# Side-chain swaps in a minibinder against a cupin domain protein

The starting design was a 91-residue minibinder, modelled with its β-strands laid across a cupin domain-containing protein from Caulobacteraceae.

Target sequence: MTMIALKAGVAVPELTAWGSPETMGGATLEGDVQISGRTLLGTGRSRQSAGWYAATKGRFRLVYPFQEYATLIEGSLSLTDEATGETVWFEPGDSWIIPKGTPMIWEIHDERAVKHFMVSFDDL

Starting binder: LKFKNEDKELAELAVKKALEKFEGEEDAEILDAYSLKVNDSLILRLAVKFPDGEPSGIGVNRDPNTKKVTGMAFMFVAPTEEDALKIVKAR

The predicted pose of the binder on its target:
Amino acid sequence: MTMIALKAGVAVPELTAWGSPETMGGATLEGDVQISGRTLLGTGRSRQSAGWYAATKGRFRLVYPFQEYATLIEGSLSLTDEATGETVWFEPGDSWIIPKGTPMIWEIHDERAVKHFMVSFDDL
Amino acid sequence: LKFKNEDKELAELAVKKALEKFEGEEDAEILDAYSLKVNDSLILRLAVKFPDGEPSGIGVNRDPNTKKVTGMAFMFVAPTEEDALKIVKAR
């Protein structure tokens, strides 16, 4: 295994359909959110993985089942931490860190939002 | 293998399709399955155990007319089978 570069400005690669928020353990609140992705490091069942993720316009809730670091690549996204009530808006180039167990609301404002992610199912 | 709803045949098909995407996972055991319909999507949530792994959850999205698998994703890893069973049935 060698370095995988995730460079700014490169086109989003072909993504595989992952389903809807419900398919990934969440709940759709508004719209018809469709999720797709591409795993670059690890497998679908690895305790750690990294890759591409895209979600189409809408709103959904997810209690995060993993720790996440991610960078927004495309689109306009707002994230609400339901435990605190805080909402933060993100633009391409912005990053977030979400601890496992955080009850989050995703809102995708454009046609889609695309992120690079790294996740871990481990507790810290 | 026990199902709390009546989607056993669909669960077995979904696991078989999932195994085709996970190398070396021929012996995954389905602990239970829960199906739901949300908007125009048919969702199957599976609690599974892989031979070399912890109890886990897999979601499968299906077309409501053809029942064809249109997407699938890894949901969670749980510390025990009891936890996995609780999670797949959570709303």
């Amino acid at each position: 295994m060698t370095m995988i570069a995730l460079k700014a400005g490169v086109a989003v690669p072909e993504l595989t359909a992952w389903g809807s928020p419900e398919t990934m353990g969440g709940a759709t609140l508004e719209g018809d959110v469709q999720i797709s992705g591409r795993t670059l490091l690890g497998t679908g069942r690895s305790r750690q993985s990294a890759g591409w993720y895209a979600a189409t316009k809408g709103r959904f809730r997810l209690v995060y089942p993993f720790q996440e670091y991610a960078t927004l690549i495309e689109g306009s996204l707002s994230l609400t931490d339901e435990a605190t009530g805080e909402t933060v808006w993100f633009e391409p180039g912005d990053s977030w860190i979400i601890p496992k167990g955080t009850p989050m609301i995703w809102e995708i404002h454009d046609e889609r939002a695309v992120k690079h992610f790294m996740v871990s199912f481990d507790d810290l | 293998l026990k199902f709390k709803n009546e989607d056993k045949e669909l669960a077995e098909l979904a696991v078989k399709k999932a195994l085709e995407k996970f190398e070396g996972e021929e012996d995954a055991e389905i602990l239970d399955a829960y199906s739901l319909k949300v908007n125009d999507s048919l969702i199957l949530r599976l609690a599974v155990k892989f031979p070399d792994g912890e109890p886990s959850g897999i979601g499968v999205n299906r077309d409501p007319n053809t029942k064809k698998v249109t997407g699938m994703a890894f949901m969670f890893v749980a510390p025990t089978e009891e936890d996995a069973l609780k999670i797949v049935k959570a709303r």

The binder's first three strands gathered around a short target helix, Glu22 to Met24, while its fourth strand made a backbone hydrogen bond to target Trp18 and reached target Phe121. Binder Glu25 and Asp52 formed salt bridges with target Arg45. Every structure and binding outcome here was computed, not measured.

## R45M/F50I/A73S

Binder Arg45 hydrogen-bonded to the backbone of target Glu22 and Gly26, Phe50 rested on the target's own Arg45, and Ala73 touched target Trp18 and Met24. The variant bearing these swaps was predicted to stick far worse than the parent sequence. No reliable pose emerged. Methionine cannot supply arginine's hydrogen bonds, though any of the swaps may have contributed.

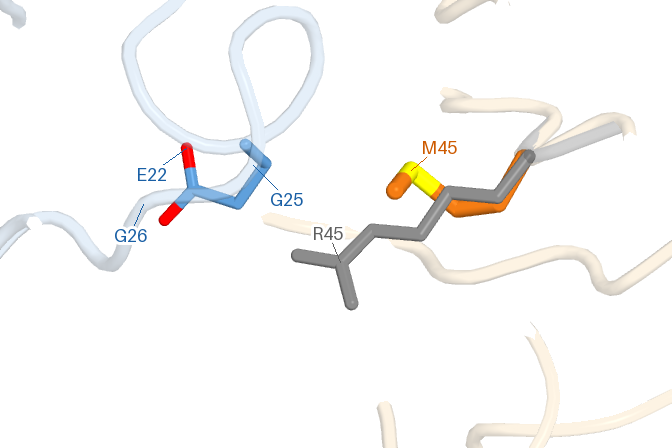
R45M beside target Glu22, Gly25 and Gly26, with the old side chain gray, the new one orange and target residues blue. These views use one predicted model apiece and draw its polar contacts as dashes; the text counts only contacts that most of the models share.

## I43H

Binder Ile43, on the second strand, lay against target Glu22. Histidine here weakened predicted binding. The model could not place the variant with confidence; a flat, polar ring probably fitted less well than a branched aliphatic chain.

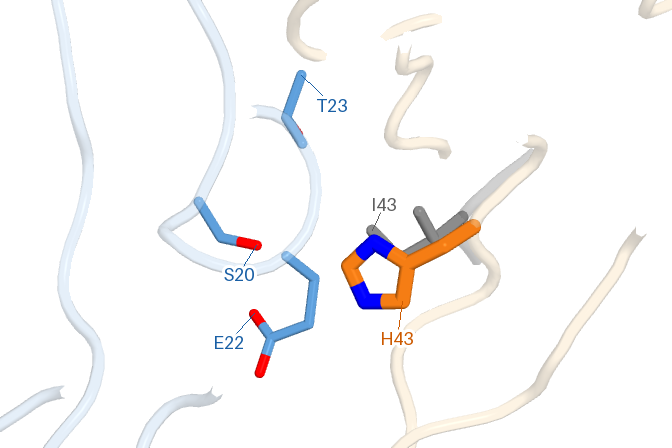
I43H near target Ser20, Glu22 and Thr23.

## M75F/V77A

On the binder's fourth strand, Met75 touched target Met24 and Val77 touched target Phe121. The pair of swaps left predicted binding about unchanged, and the parent sequence was retained. Phe75 covered target Met24 and Gly25, and Ala77 still reached Phe121, suggesting some latitude in nonpolar size.

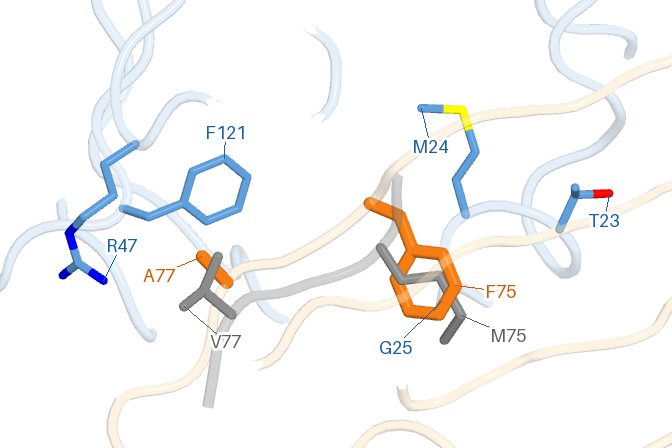
M75F/V77A with target Thr23, Met24, Gly25, Arg47 and Phe121.

## V38E/I43F/F74Y

Binder Val38 and Ile43 flanked target Glu22, and Phe74 lay on target Gly44 and Arg45. With these swaps, the complex was expected to form far less readily. Its pose was uncertain. A new carboxylate beside Glu22 could have been repelled, and the larger aromatics could have crowded the site.

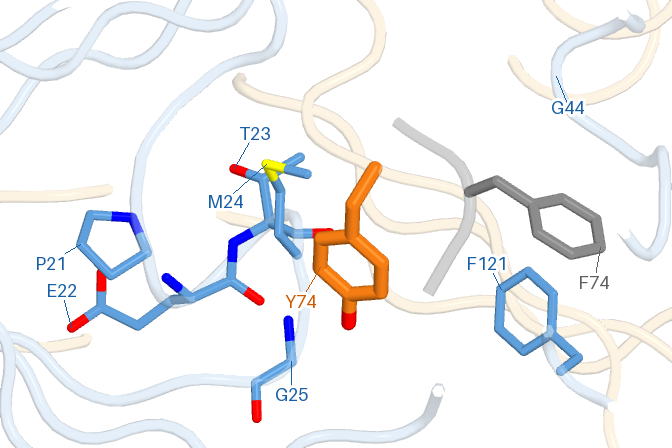
F74Y near target Pro21 to Gly25, Gly44 and Phe121, with the variant laid onto the earlier design's pose.

## E54T/I87Y

Binder Glu54 formed a salt bridge with target Arg47, while Ile87, on the second helix, had no lasting target contact. So edited, the binder was predicted to bind more strongly, and it became the parent sequence. Thr54 gave up the bridge, but Tyr87 hydrogen-bonded to the backbone of target Thr23 and covered Met24 and Gly25. Binder Asn39 also gained a hydrogen bond to target Asp32. Tyrosine's reach and hydroxyl plausibly helped, although neither swap was tested alone.

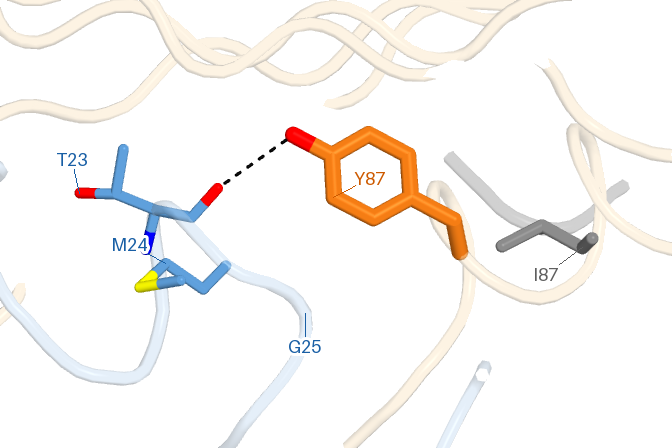
I87Y beside target Thr23, Met24 and Gly25.

## V38K/G59N/A90N

Binder Val38 leaned on target Glu22, while Gly59 and Ala90 only grazed target Thr23 and Gly25, respectively. This variant was modelled as sticking far worse than the parent sequence. It yielded no trustworthy pose. Both charges had now fared poorly at position 38, hinting that compact nonpolar packing mattered more, although other swaps accompanied each.

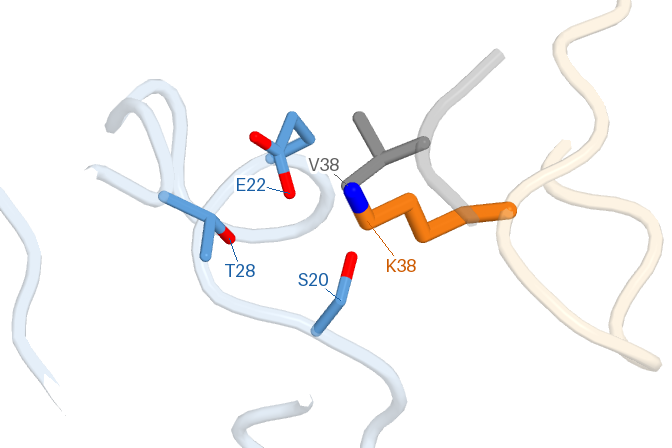
V38K near target Ser20, Glu22 and Thr28.

## N39G/N61K

Binder Asn39, in a loop, hydrogen-bonded to target Asp32; Asn61, on the third strand, bonded to target Thr23 and the Trp18 backbone. These swaps weakened computed binding. Gly39 lost contact, and Lys61 merely brushed target Ser20, Thr23 and Gln34. Removing amides, which both donate and accept hydrogen bonds, was the likely cost.

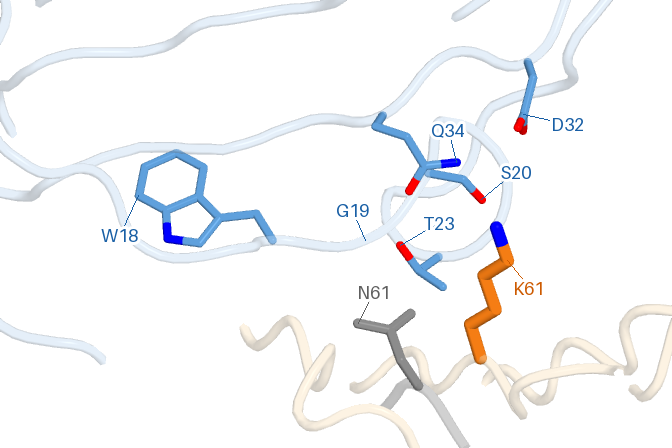
N61K among target Trp18, Gly19, Ser20, Thr23, Asp32 and Gln34.

## N61Q/M75I/F76V

In the parent sequence, Asn61 bonded to target Trp18 and Thr23, Met75 now lay on target Gly44, and Phe76 met target Phe121. These swaps greatly strengthened predicted binding and were carried forward. Gln61 settled on target Gly19 and hydrogen-bonded to Ser20 and Gln34. Ile75 nestled against target Trp18 and Met24, Val76 skimmed Met24, and binder Met72 paired its backbone with target Ala17. The longer amide may have reached better partners, while the β-branched residues may have steadied the fourth strand.

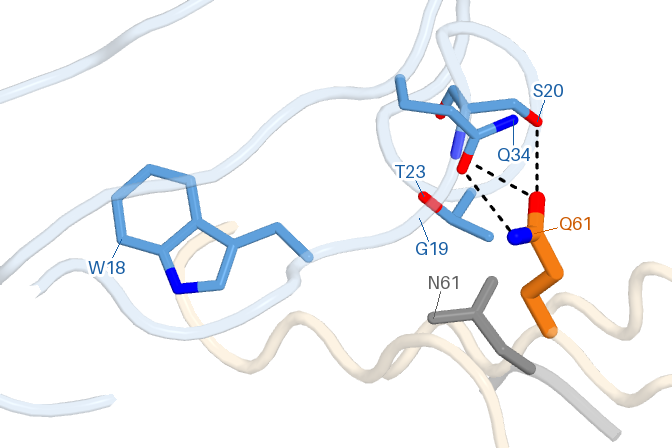
N61Q among target Trp18, Gly19, Ser20, Thr23 and Gln34.

## F22L

Binder Phe22, in a loop, rested against target Arg45. With leucine there, the complex was predicted to form less readily. Leu22 touched target Gly44 instead, and binder Val77 lost target Phe121. An aromatic face probably suited the arginine better than an aliphatic chain did.

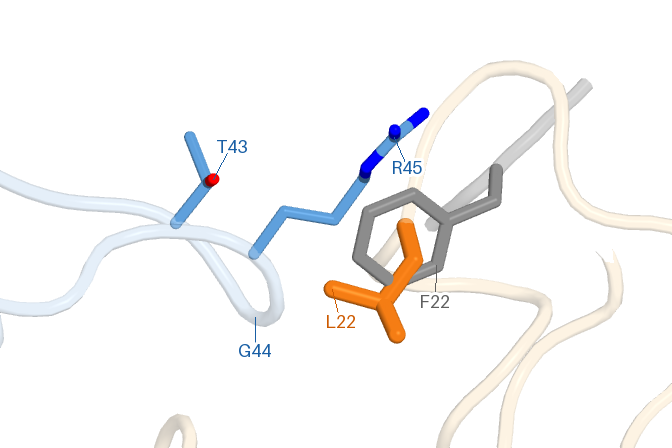
F22L near target Thr43, Gly44 and Arg45.

## R91E

The binder's last residue, Arg91, lightly touched target Ala27 and Arg61. After the swap it was expected to bind about as strongly, and the parent sequence stood. Glu91 only skirted target Gly26 and Ala27, so charge apparently mattered little at this fringe.

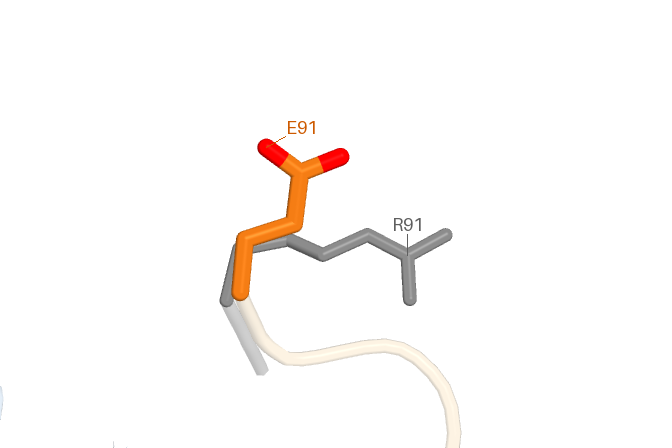
R91E, with no target residue close enough to be drawn.

## I43N/Y87R

Binder Ile43 sat against target Glu22 and Thr23, while Tyr87 bonded to the Thr23 backbone and covered Met24 and Gly25. The variant was predicted to stick far worse than the parent sequence. The pose shifted: Asn43 hydrogen-bonded to target Ser20 and Thr23, Arg87 moved to target Pro65, and binder Gln61 lost its bonds to Ser20. The new polar contacts seemingly could not repay those disrupted.

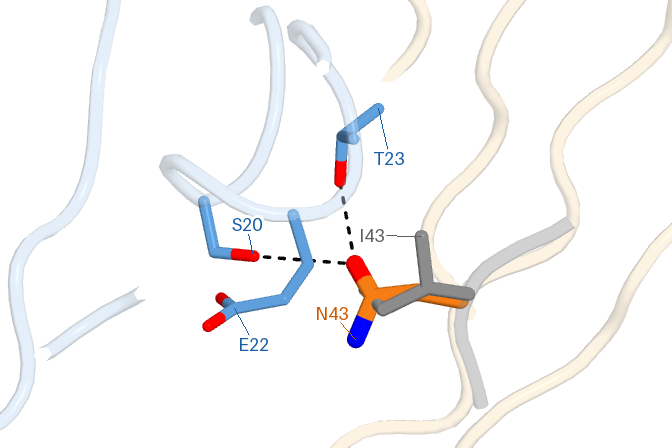
I43N beside target Ser20, Glu22 and Thr23.

## F22V/D52H/A73E

Binder Phe22 touched target Arg45, Asp52 formed a salt bridge with it, and Ala73 lay on target Trp18. Together, the swaps sharply weakened modelled binding. Val22 still met the arginine, but His52 and Glu73 held no stable contact. Losing the salt bridge and bringing a charge to a nonpolar patch were both plausible penalties.

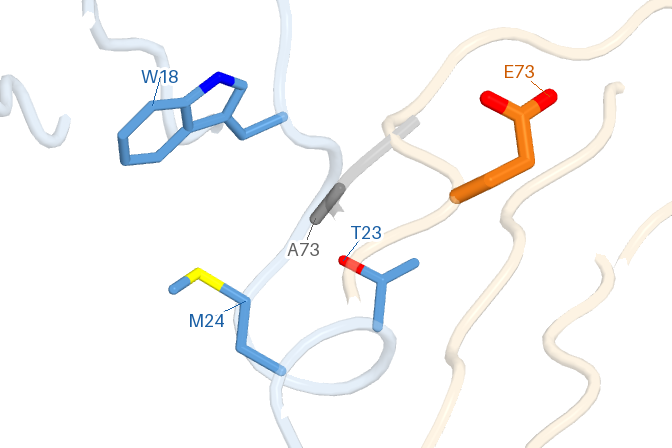
A73E near target Trp18, Thr23 and Met24.

## R45S/A90Q

Binder Arg45 hydrogen-bonded to the backbone of target Glu22 and Gly26, whereas Ala90 scarcely reached target Gly25. These swaps greatly weakened predicted binding. Ser45 only brushed target Glu22, Gln90 grazed target Val63, and binder Tyr87 lost its bond to target Thr23. Like methionine earlier, serine probably could not replace a long hydrogen-bond donor at the helix's end.

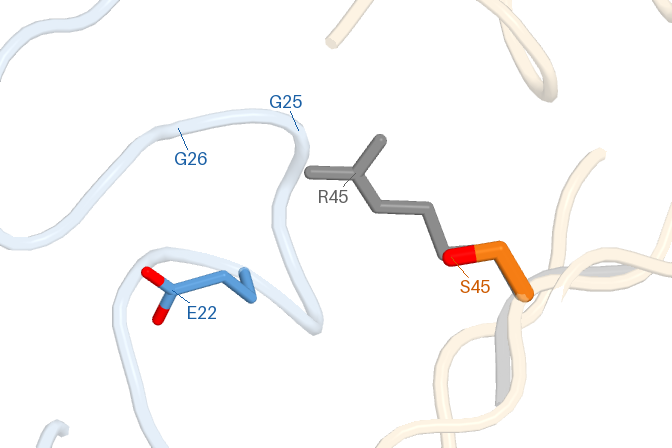
R45S near target Glu22, Gly25 and Gly26.

## Q61S

Binder Gln61 lay on target Gly19 and bonded to Ser20 and Gln34. With serine in its place, the complex was expected to form far less readily. Ser61 made only glancing contact with target Gly19 and Thr23, presumably being too short to span the gap. This lone swap showed how much the prediction depended on glutamine.

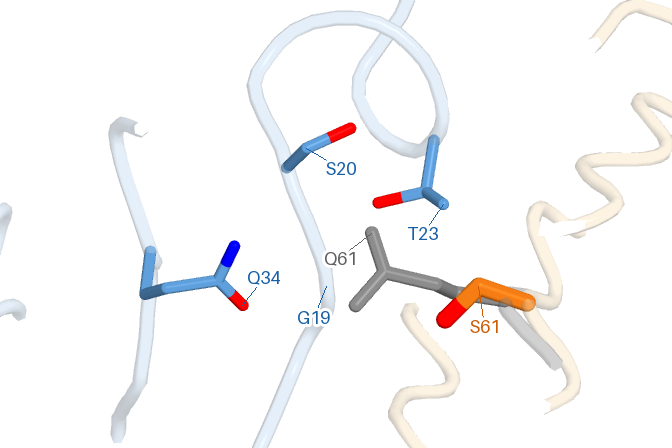
Q61S near target Gly19, Ser20, Thr23 and Gln34.

## M72F

Binder Met72, on the fourth strand, made a backbone hydrogen bond with target Ala17. The edited binder was predicted to bind more strongly and became the parent sequence. Phe72 kept that bond. Binder Ala73 and Phe74 gained target Met24 and Gly44, respectively, and Gln61 exchanged target Gln34 for Thr23. The ring made no new target contact, so its benefit may have been indirect, through the seating of the strand.

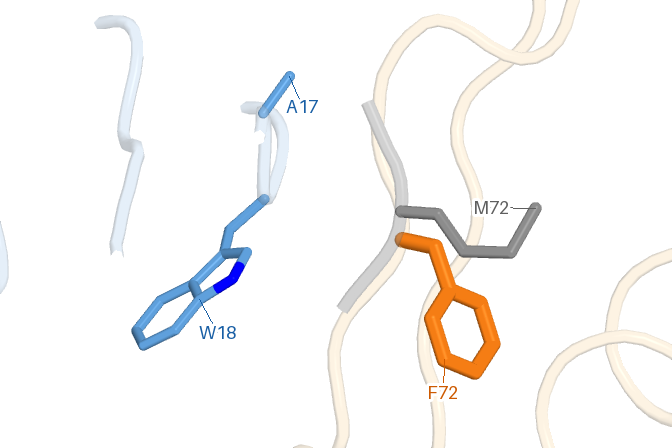
M72F beside target Ala17 and Trp18.

## Q61N/V77A/R91K

Binder Gln61 bonded to target Ser20 and Thr23, Val77 touched target Arg45, Ser46 and Phe121, and Arg91 grazed target Ala27. This variant was modelled as sticking far worse than the parent sequence. Asn61 kept only Thr23, Ala77 lost Ser46, and Lys91 stayed peripheral. The shorter amide was the likeliest cause, since V77A and a swap at position 91 had appeared in earlier variants with little net effect.

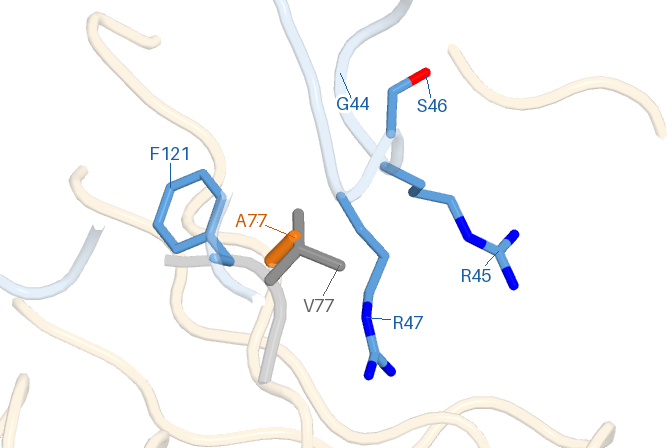
V77A with target Gly44, Arg45, Ser46, Arg47 and Phe121.

## N39Q/D52T/G71V

Binder Asn39 bonded to target Asp32, Asp52 paired with target Arg45, and Gly71 lay lightly against target Ala17 to Gly19 and Thr23. These swaps severely weakened predicted binding. In a shifted pose, Gln39 and Val71 had no persistent contact, Thr52 lost the salt bridge, and binder Gln61 and Phe72 lost hydrogen bonds. Valine may have pried the strand away where glycine had allowed a close approach.

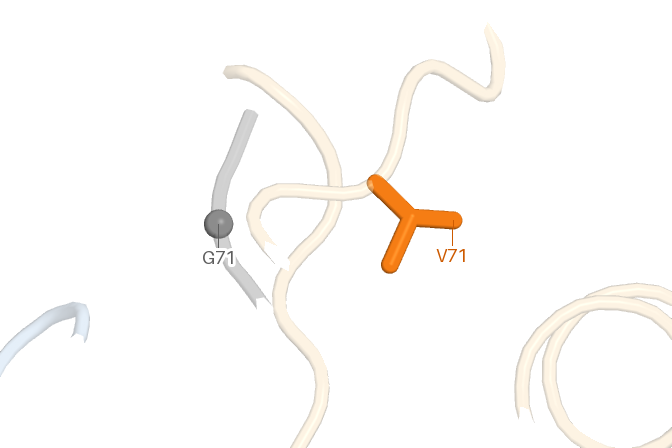
G71V, with the old binder laid onto the new pose and no target residue close enough to be drawn.

## The resulting design

The best design carried E54T/N61Q/M72F/M75I/F76V/I87Y. It was predicted to bind far better than the starting design, with a confidently modelled interface.

Final binder: LKFKNEDKELAELAVKKALEKFEGEEDAEILDAYSLKVNDSLILRLAVKFPDGTPSGIGVQRDPNTKKVTGFAFIVVAPTEEDALKYVKAR

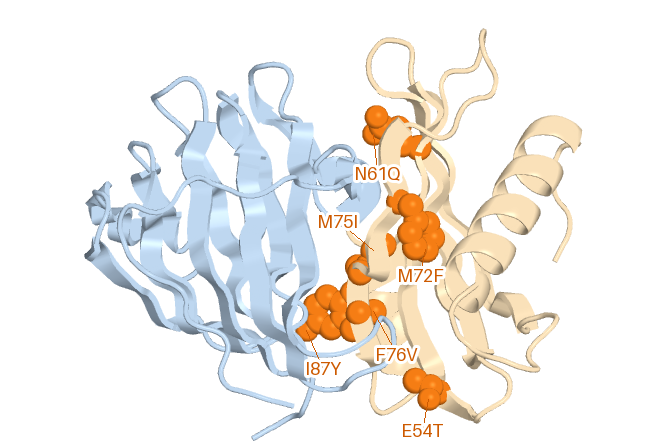
The whole final complex, with the target pale blue, the binder pale orange and side chains that differ from the start as orange spheres.

Around the target's short helix, the predictions favored compact nonpolar side chains at binder positions 38 and 43, arginine at 45 to bond to the backbone, and glutamine at 61 to reach target Ser20 and Thr23. Around target Arg45, they favored an aromatic ring at binder position 22 and the carboxylate of Asp52, with Glu25 and Phe50 also in contact.

Along the fourth strand, they favored phenylalanine at 72, little bulk at 71 and 73, and nonpolar residues from 74 to 77 facing target Met24, Gly44, Pro65 and Phe121. Binder Tyr87 ended up against target Val63, Tyr64, Pro65 and Lys100, while position 91 tolerated either charge.

The predictions disfavored shortening binder Gln61, replacing Ile43 with histidine, and exchanging Phe22 for leucine. Less certainly, because these swaps came in groups, they argued against charge at 38 or 73, bulk at 71, and removing the binder's Asn39, Arg45 or Asp52.